# Substitutions in a minibinder against a Micrococcales DUF3000 domain-containing protein

Target, the DUF3000 domain-containing protein from Micrococcales: MLLYDPMEPEPWGGRFRIVCFAQAPLETDIGLDPFLADVAWSWLVDALDARGANYVAASGTATKILSTGFGELARQGDGAQIELRASWTPLDAGIAAHVEGWSELLCMLAGLPPRSEGVTALPRRRSDRG

Starting minibinder: MRTLRAEITRRRLSDDFYAVTINLYIDGNVSFTMAFLIADDDDDPDRIDDLLRTVIETVRRLAERLGAELAMTISFAISRSASQ

This is the structural model for those sequences.
Amino acid sequence: MLLYDPMEPEPWGGRFRIVCFAQAPLETDIGLDPFLADVAWSWLVDALDARGANYVAASGTATKILSTGFGELARQGDGAQIELRASWTPLDAGIAAHVEGWSELLCMLAGLPPRSEGVTALPRRRSDRG
Amino acid sequence: MRTLRAEITRRRLSDDFYAVTINLYIDGNVSFTMAFLIADDDDDPDRIDDLLRTVIETVRRLAERLGAELAMTISFAISRSASQ
């Protein structure tokens, strides 16, 4: 749902807010990274800032979803996802920077590496012994 | 290789404003939605066309960067007072 803001940024002629929702699957070890949510938020903010997007009142949440299968074999069912919800208020008519900024976030989510330095200590447990 | 499916819709919400929504799906499992609520009281039909053009170009560039096949759907015509 869009938020309508009567305090309009004049250049675009619209009193509006940009609302984004992004969802991507993750490798399970990345889903255990305690810094993942902070990293995802930083990607969005950095992508917008690097493109010179002018905005205020950025807010959002990053939610990690870890799922574990039970019973039948849910061995391939174990999974992790990240959901990023974000919104911000553009200050001028430079909407291209906002659109390109979120497309950069999508590229990062689609190519996110499966490793996390916070947990490289070792997967000492072993699934490879199977 | 990869696929990018994009759906761009425009819907009038009231006499005073409408929404432009972009939904993207990459490989069927990464999804993204961005929505703009646009006030119609200082309507400039060229401004709406510019928004749509910018979105379409950005989606095309995104597909190129991802090496993805692009399927794009635009669900309705742009409404303009000058076209009446």

However plausible they appear, all structures and binding effects described here were computed, not measured.

## 1. Arg2→Lys + Ala19→Val + Arg47→Met

This variant scored about level with the starting design, which remained the incumbent. In a binder loop, Lys2 lacked the hydrogen bond that Arg2 had made to the backbone of target Ala110. In the binder's first helix, Met47 lay against target Phe16, whereas Arg47 had rested on target Trp12. Binder position 19, on the second strand, had no stable contact with either side chain.

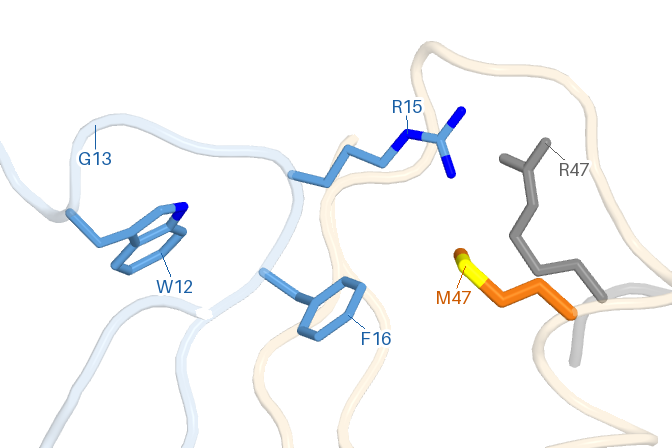
Arg47→Met near target Trp12 and Phe16, with the old side chain in gray, the new one in orange and target residues in blue. The close-ups each come from a single predicted structure, whose polar contacts are dashed; the discussion ignores those that don't recur across predictions.

## 2. Ala19→Leu + Met34→Phe + Leu62→Val

Predicted binding was essentially unchanged, and these substitutions were dropped. On the binder's third strand, Phe34 kept methionine's contacts with target Ile18, Cys20, Trp88 and Trp102 and added His98 and Val99. The binder's shorter helical Val62 traded target Leu106 for Cys107, while its Leu19 made no lasting contact. Gains and losses may have cancelled, but their separate effects were unknown.

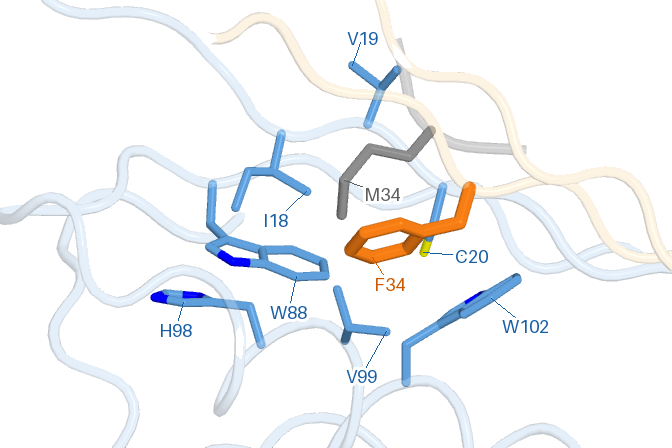
Met34→Phe among target Ile18, Cys20, Trp88, His98, Val99 and Trp102.

## 3. Ile26→Glu

The score hardly moved, so the incumbent stayed. Ile26, on the binder's second strand, had leaned on target Leu106, whereas glutamate only grazed target Ala110. Tolerance of a charge in place of a hydrophobic contact suggested that this position contributed little.

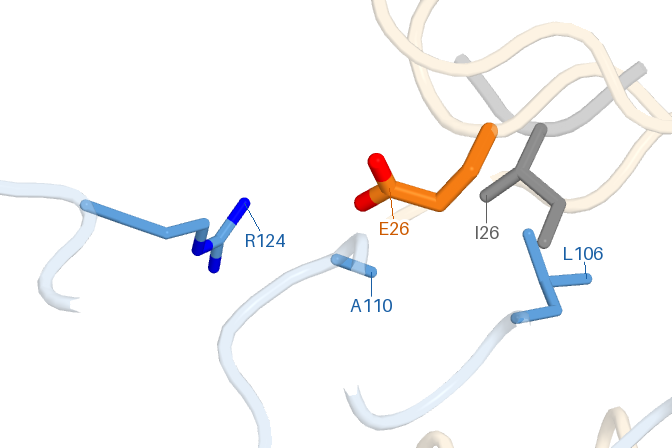
Ile26→Glu with target Leu106, Ala110 and Arg124.

## 4. Leu37→Phe

Phenylalanine brought no clear change in predicted binding and was not kept. Leu37, on the binder's third strand, had only brushed the target. Phe37 formed a main-chain hydrogen bond with target Arg17, but binder Ile22 lost contact with target Trp102. The new bond did not involve the aromatic ring and yielded no net advantage.

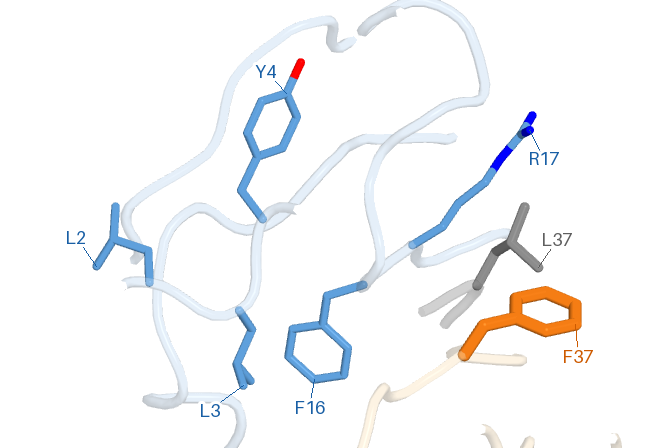
Leu37→Phe beside target Tyr4, Phe16 and Arg17.

## 5. Met34→Leu

This variant was predicted to bind more tightly and became the incumbent. Binder Leu34 retained target Ile18, Cys20 and Trp102, in a hydrophobic site between strand and helix, but no longer reached Trp88. Binder Leu37 gained target Val19, while binder Asn29, Phe32 and Thr58 each lost a partner. The contacts alone did not explain the gain; leucine, being less flexible than methionine, may have cost less to hold in place.

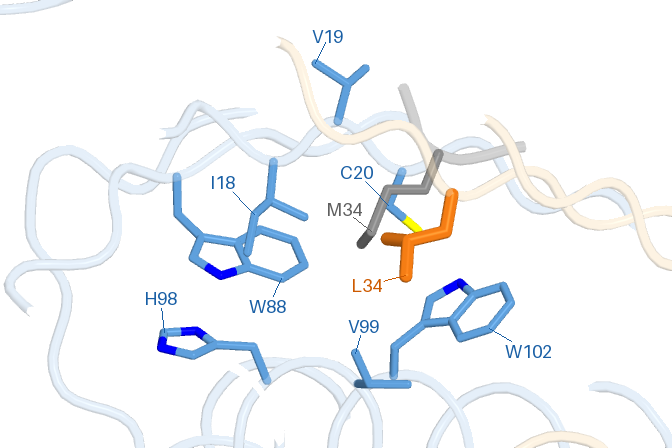
Met34→Leu among target Ile18, Cys20, Trp88 and Trp102.

## 6. Thr33→Ser

Serine was neither superior nor inferior by the score, and the Leu34 incumbent stood. Like threonine, Ser33 on the binder's third strand paired its main chain with that of target Phe21. It added a backbone hydrogen bond to target Trp102, while binder Leu51 lost target Ile95. Threonine's methyl group appeared dispensable for strand pairing.

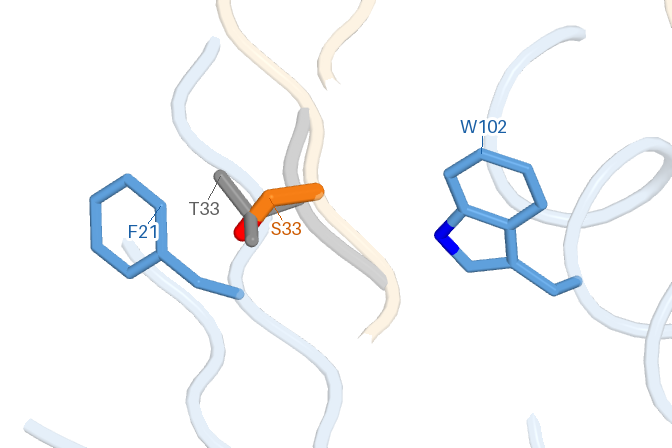
Thr33→Ser with target Phe21 and Trp102.

## 7. Thr58→Ile

The prediction remained about the same, and threonine was retained. From the binder's first helix, Thr58 had touched Val99 in the target helix; the larger isoleucine also reached Ala96 and Glu100. Binder Phe32 and Leu62 gained contacts too, though binder Leu37 lost target Val19. Broader coverage of the helix did not translate into a better score.

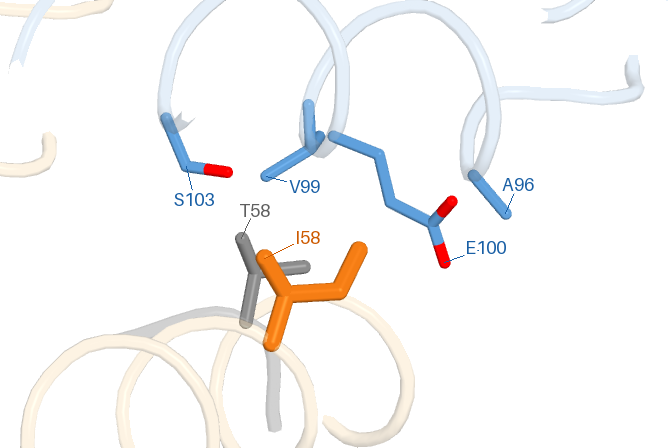
Thr58→Ile facing target Ala96, Val99, Glu100 and Ser103.

## 8. Arg65→His

No appreciable shift in predicted binding followed, and the incumbent was unchanged. The binder's helical Arg65 had formed a salt bridge with target Glu104 and touched Cys107. Histidine instead hydrogen-bonded to the backbone of target Pro113 and Pro114 and lay against Pro113 and Arg115. These interactions may have compensated for the lost salt bridge.

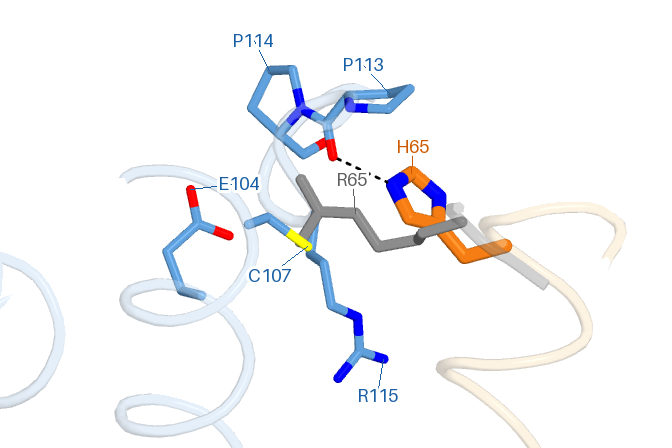
Arg65→His with target Glu104, Cys107, Pro113, Pro114 and Arg115.

## 9. Thr33→Ser + Ala35→Ile + Ala39→Pro

The combination roughly matched the incumbent's score and was not adopted. Binder Ser33 and Ile35 preserved the main-chain hydrogen bonds to target Phe21 and Val19, as expected for pairing that does not use side chains. Further along the strand, binder Pro39 settled against target Arg15 and Phe16, where alanine had made only glancing contact. However, binder Ile38 lost target Phe16, and binder Leu51 lost target Ile95.

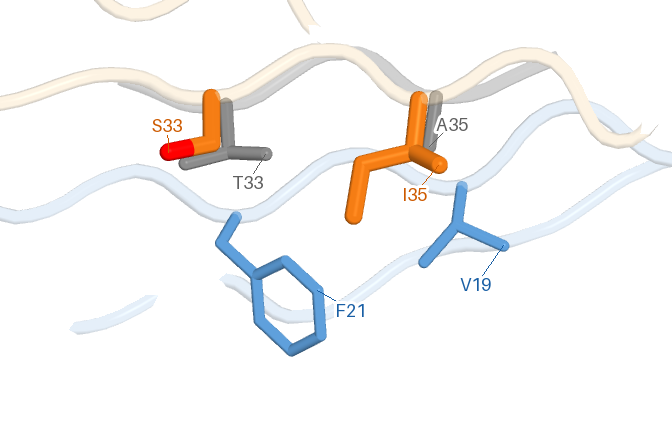
Thr33→Ser and Ala35→Ile opposite target Phe21 and Val19.

## 10. Ala39→Gly

Glycine left predicted binding much as it was and was not carried forward. Binder Ala39 had skimmed target Gly13 and Arg15, and Gly39 made no persistent contact, so there was probably little to lose. Elsewhere, binder Arg65 came against the similarly charged target Arg115, without an evident penalty.

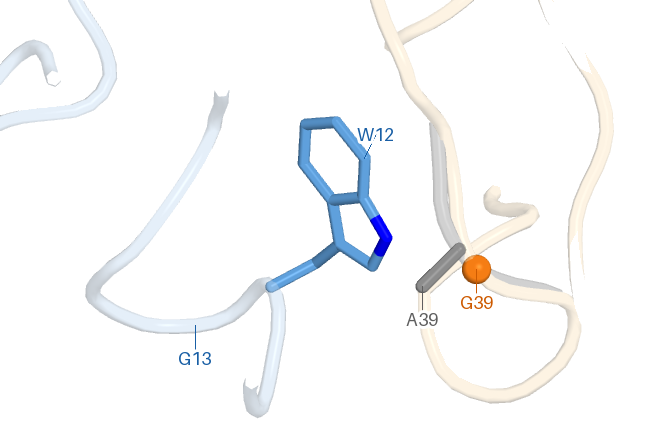
Ala39→Gly near target Trp12 and Gly13.

## 11. Leu24→Tyr

Tyrosine was inferior by the score, so leucine stayed. From the binder's second strand, Leu24 had contacted both Trp102 and Leu106 on the target helix, whereas Tyr24 kept only Leu106. Binder Phe32 picked up target Trp102, but binder Val55 lost target Val99. A bulky ring bearing a polar hydroxyl probably fitted this hydrophobic patch poorly.

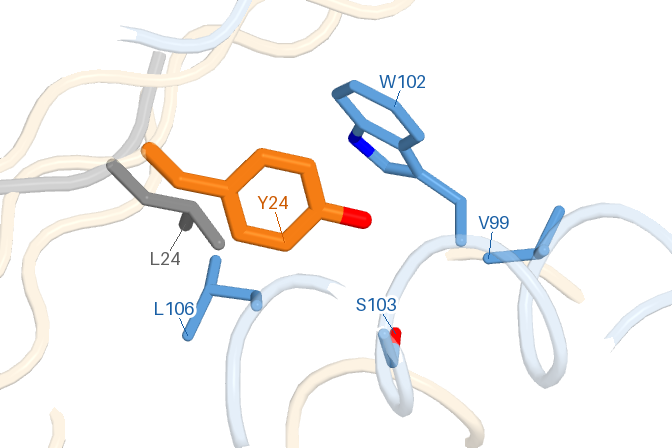
Leu24→Tyr facing target Val99, Trp102, Ser103 and Leu106.

## 12. Leu66→His

The variant was predicted to bind far more weakly and was discarded. Leu66, in the binder's first helix, had only lightly touched target Cys107 and Ala110. Histidine pressed against target Cys107 and Pro114 and hydrogen-bonded to the Pro113 backbone. Binder Arg65 lost target Cys107, but other contacts appeared, including a salt bridge from binder Asp42 to target Arg15.

These mostly added contacts did not account for so large a decline. Possibly the polar ring was costly to bury or disturbed the binder's own packing.

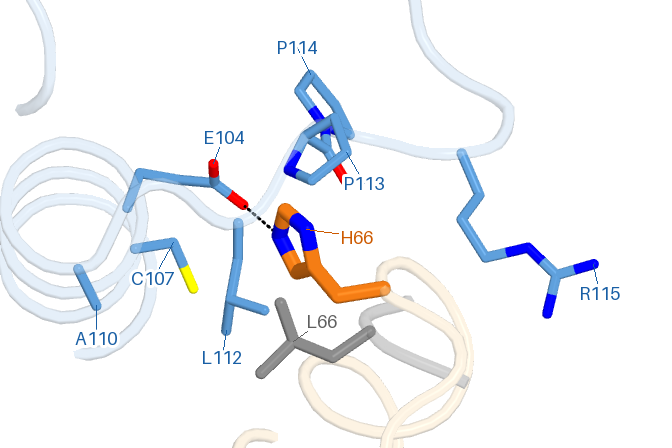
Leu66→His with target Cys107, Ala110, Pro113 and Pro114.

## 13. Phe32→Met

Methionine proved superior by the score, and the variant carrying Met32 and Leu34 became the incumbent. On the binder's third strand, Phe32 had contacted target Ala22, Leu106 and Leu109. Met32 kept these and also reached Trp102 and Leu105, while binder Asn29, Thr58 and Leu62 gained target Pro25, Glu100 and Ser103, respectively. A flexible hydrophobic chain plausibly followed the groove between the target's strand and helix better than a rigid ring.

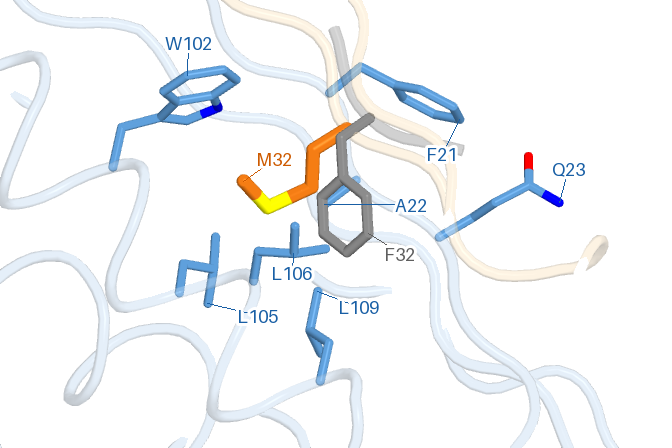
Phe32→Met among target Ala22, Trp102, Leu105, Leu106 and Leu109.

## 14. Leu4→Ile

With isoleucine, the binder was predicted to bind more weakly, and the incumbent was kept. Leu4, on the binder's first strand, had made marginal contact with target Leu106, which Ile4 did not maintain. Binder Ile26 gained target Leu106 and Ala110, but binder Leu34 lost target Val99. Branching closer to the backbone may have shifted neighboring side chains, making the effect largely indirect.

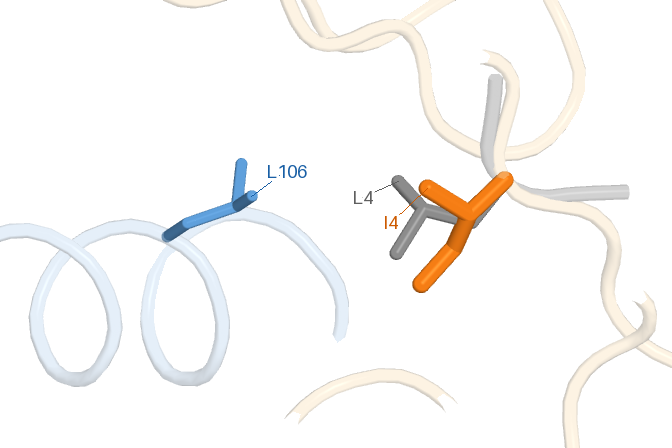
Leu4→Ile near target Leu106.

## 15. Val30→Ile + Thr33→Ser + Leu51→Ala

Tighter binding was predicted for this variant, which became the incumbent with all three substitutions. On the binder's third strand, Ile30 kept target Ala24 and exchanged Pro25 for Ala110, thereby spanning the target's strand and helix. Binder Ser33 still paired with target Phe21 and added the backbone hydrogen bond to Trp102. In the binder helix, Ala51 retained target Ile95 despite its smaller size, Leu66 gained target Leu106, and Thr54 lost target Val99.

Thr33→Ser alone had been neutral in an earlier incumbent, but the gain could not be assigned to any single substitution.

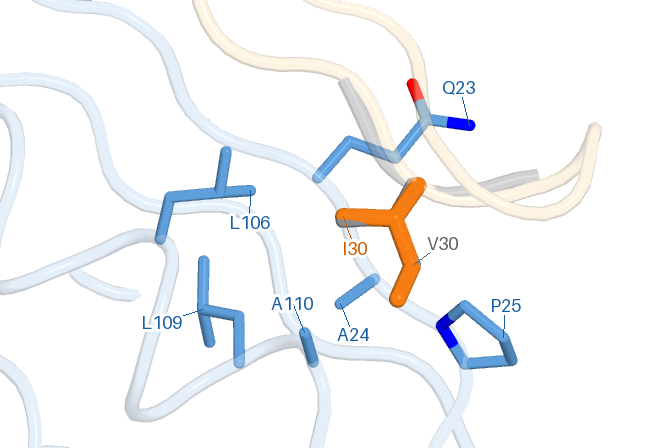
Val30→Ile with target Ala24, Pro25 and Ala110.

## 16. Ser31→Lys

Lysine scored on a par with serine and was not retained. Lys31, on the binder's third strand, preserved main-chain pairing with target Gln23 and laid its long side chain against target Phe21. Meanwhile, target Leu106 gained contact with binder Ile26 and lost it with binder Leu66. The backbone appeared to matter more here than the side chain.

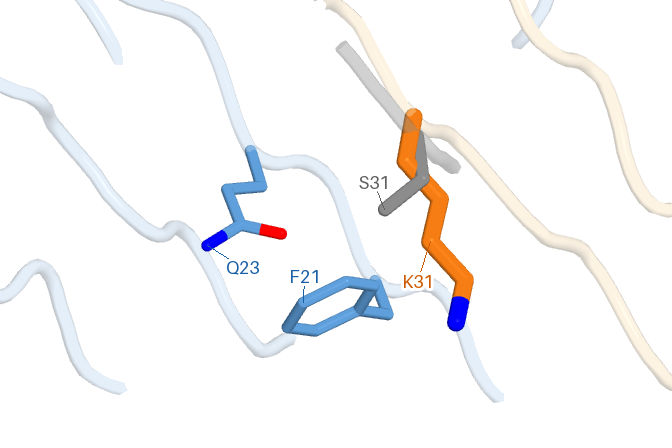
Ser31→Lys beside target Phe21 and Gln23.

## Final design and the target's preferences

The best design was variant 15, carrying Val30→Ile + Phe32→Met + Thr33→Ser + Met34→Leu + Leu51→Ala. It was far superior to the starting design by the score, and its interface was predicted with confidence.

Final minibinder: MRTLRAEITRRRLSDDFYAVTINLYIDGNISMSLAFLIADDDDDPDRIDDALRTVIETVRRLAERLGAELAMTISFAISRSASQ

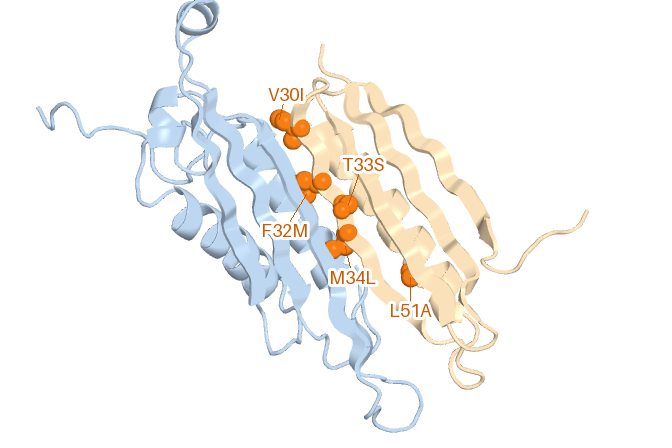
The final complex, with the target in pale blue, the binder in pale orange and side chains differing from the start as orange spheres.

The predictions favored a binder strand pairing through positions 31, 33 and 35 with target Gln23, Phe21 and Val19, where the side chains tried were tolerated. The intervening binder positions called for well-fitted, nonaromatic hydrophobic residues: methionine at 32, against target Ala22, Trp102, Leu105, Leu106 and Leu109, and leucine at 34, against target Ile18, Cys20, Trp88, Val99 and Trp102. Binder Ile30, Ser33 and Ala51 were favored as a set.

The binder helix covered the target helix, with Thr58 and Leu62 providing packing and Arg61 and Arg65 forming salt bridges to target Glu100 and Glu104, although Arg65 was replaceable by histidine. Leucine was preferred at binder positions 4, 24 and 66, around target Leu106. The predictions argued against isoleucine at 4, tyrosine at 24 and especially histidine at 66, and gave no reason to enlarge side chains merely to add contacts.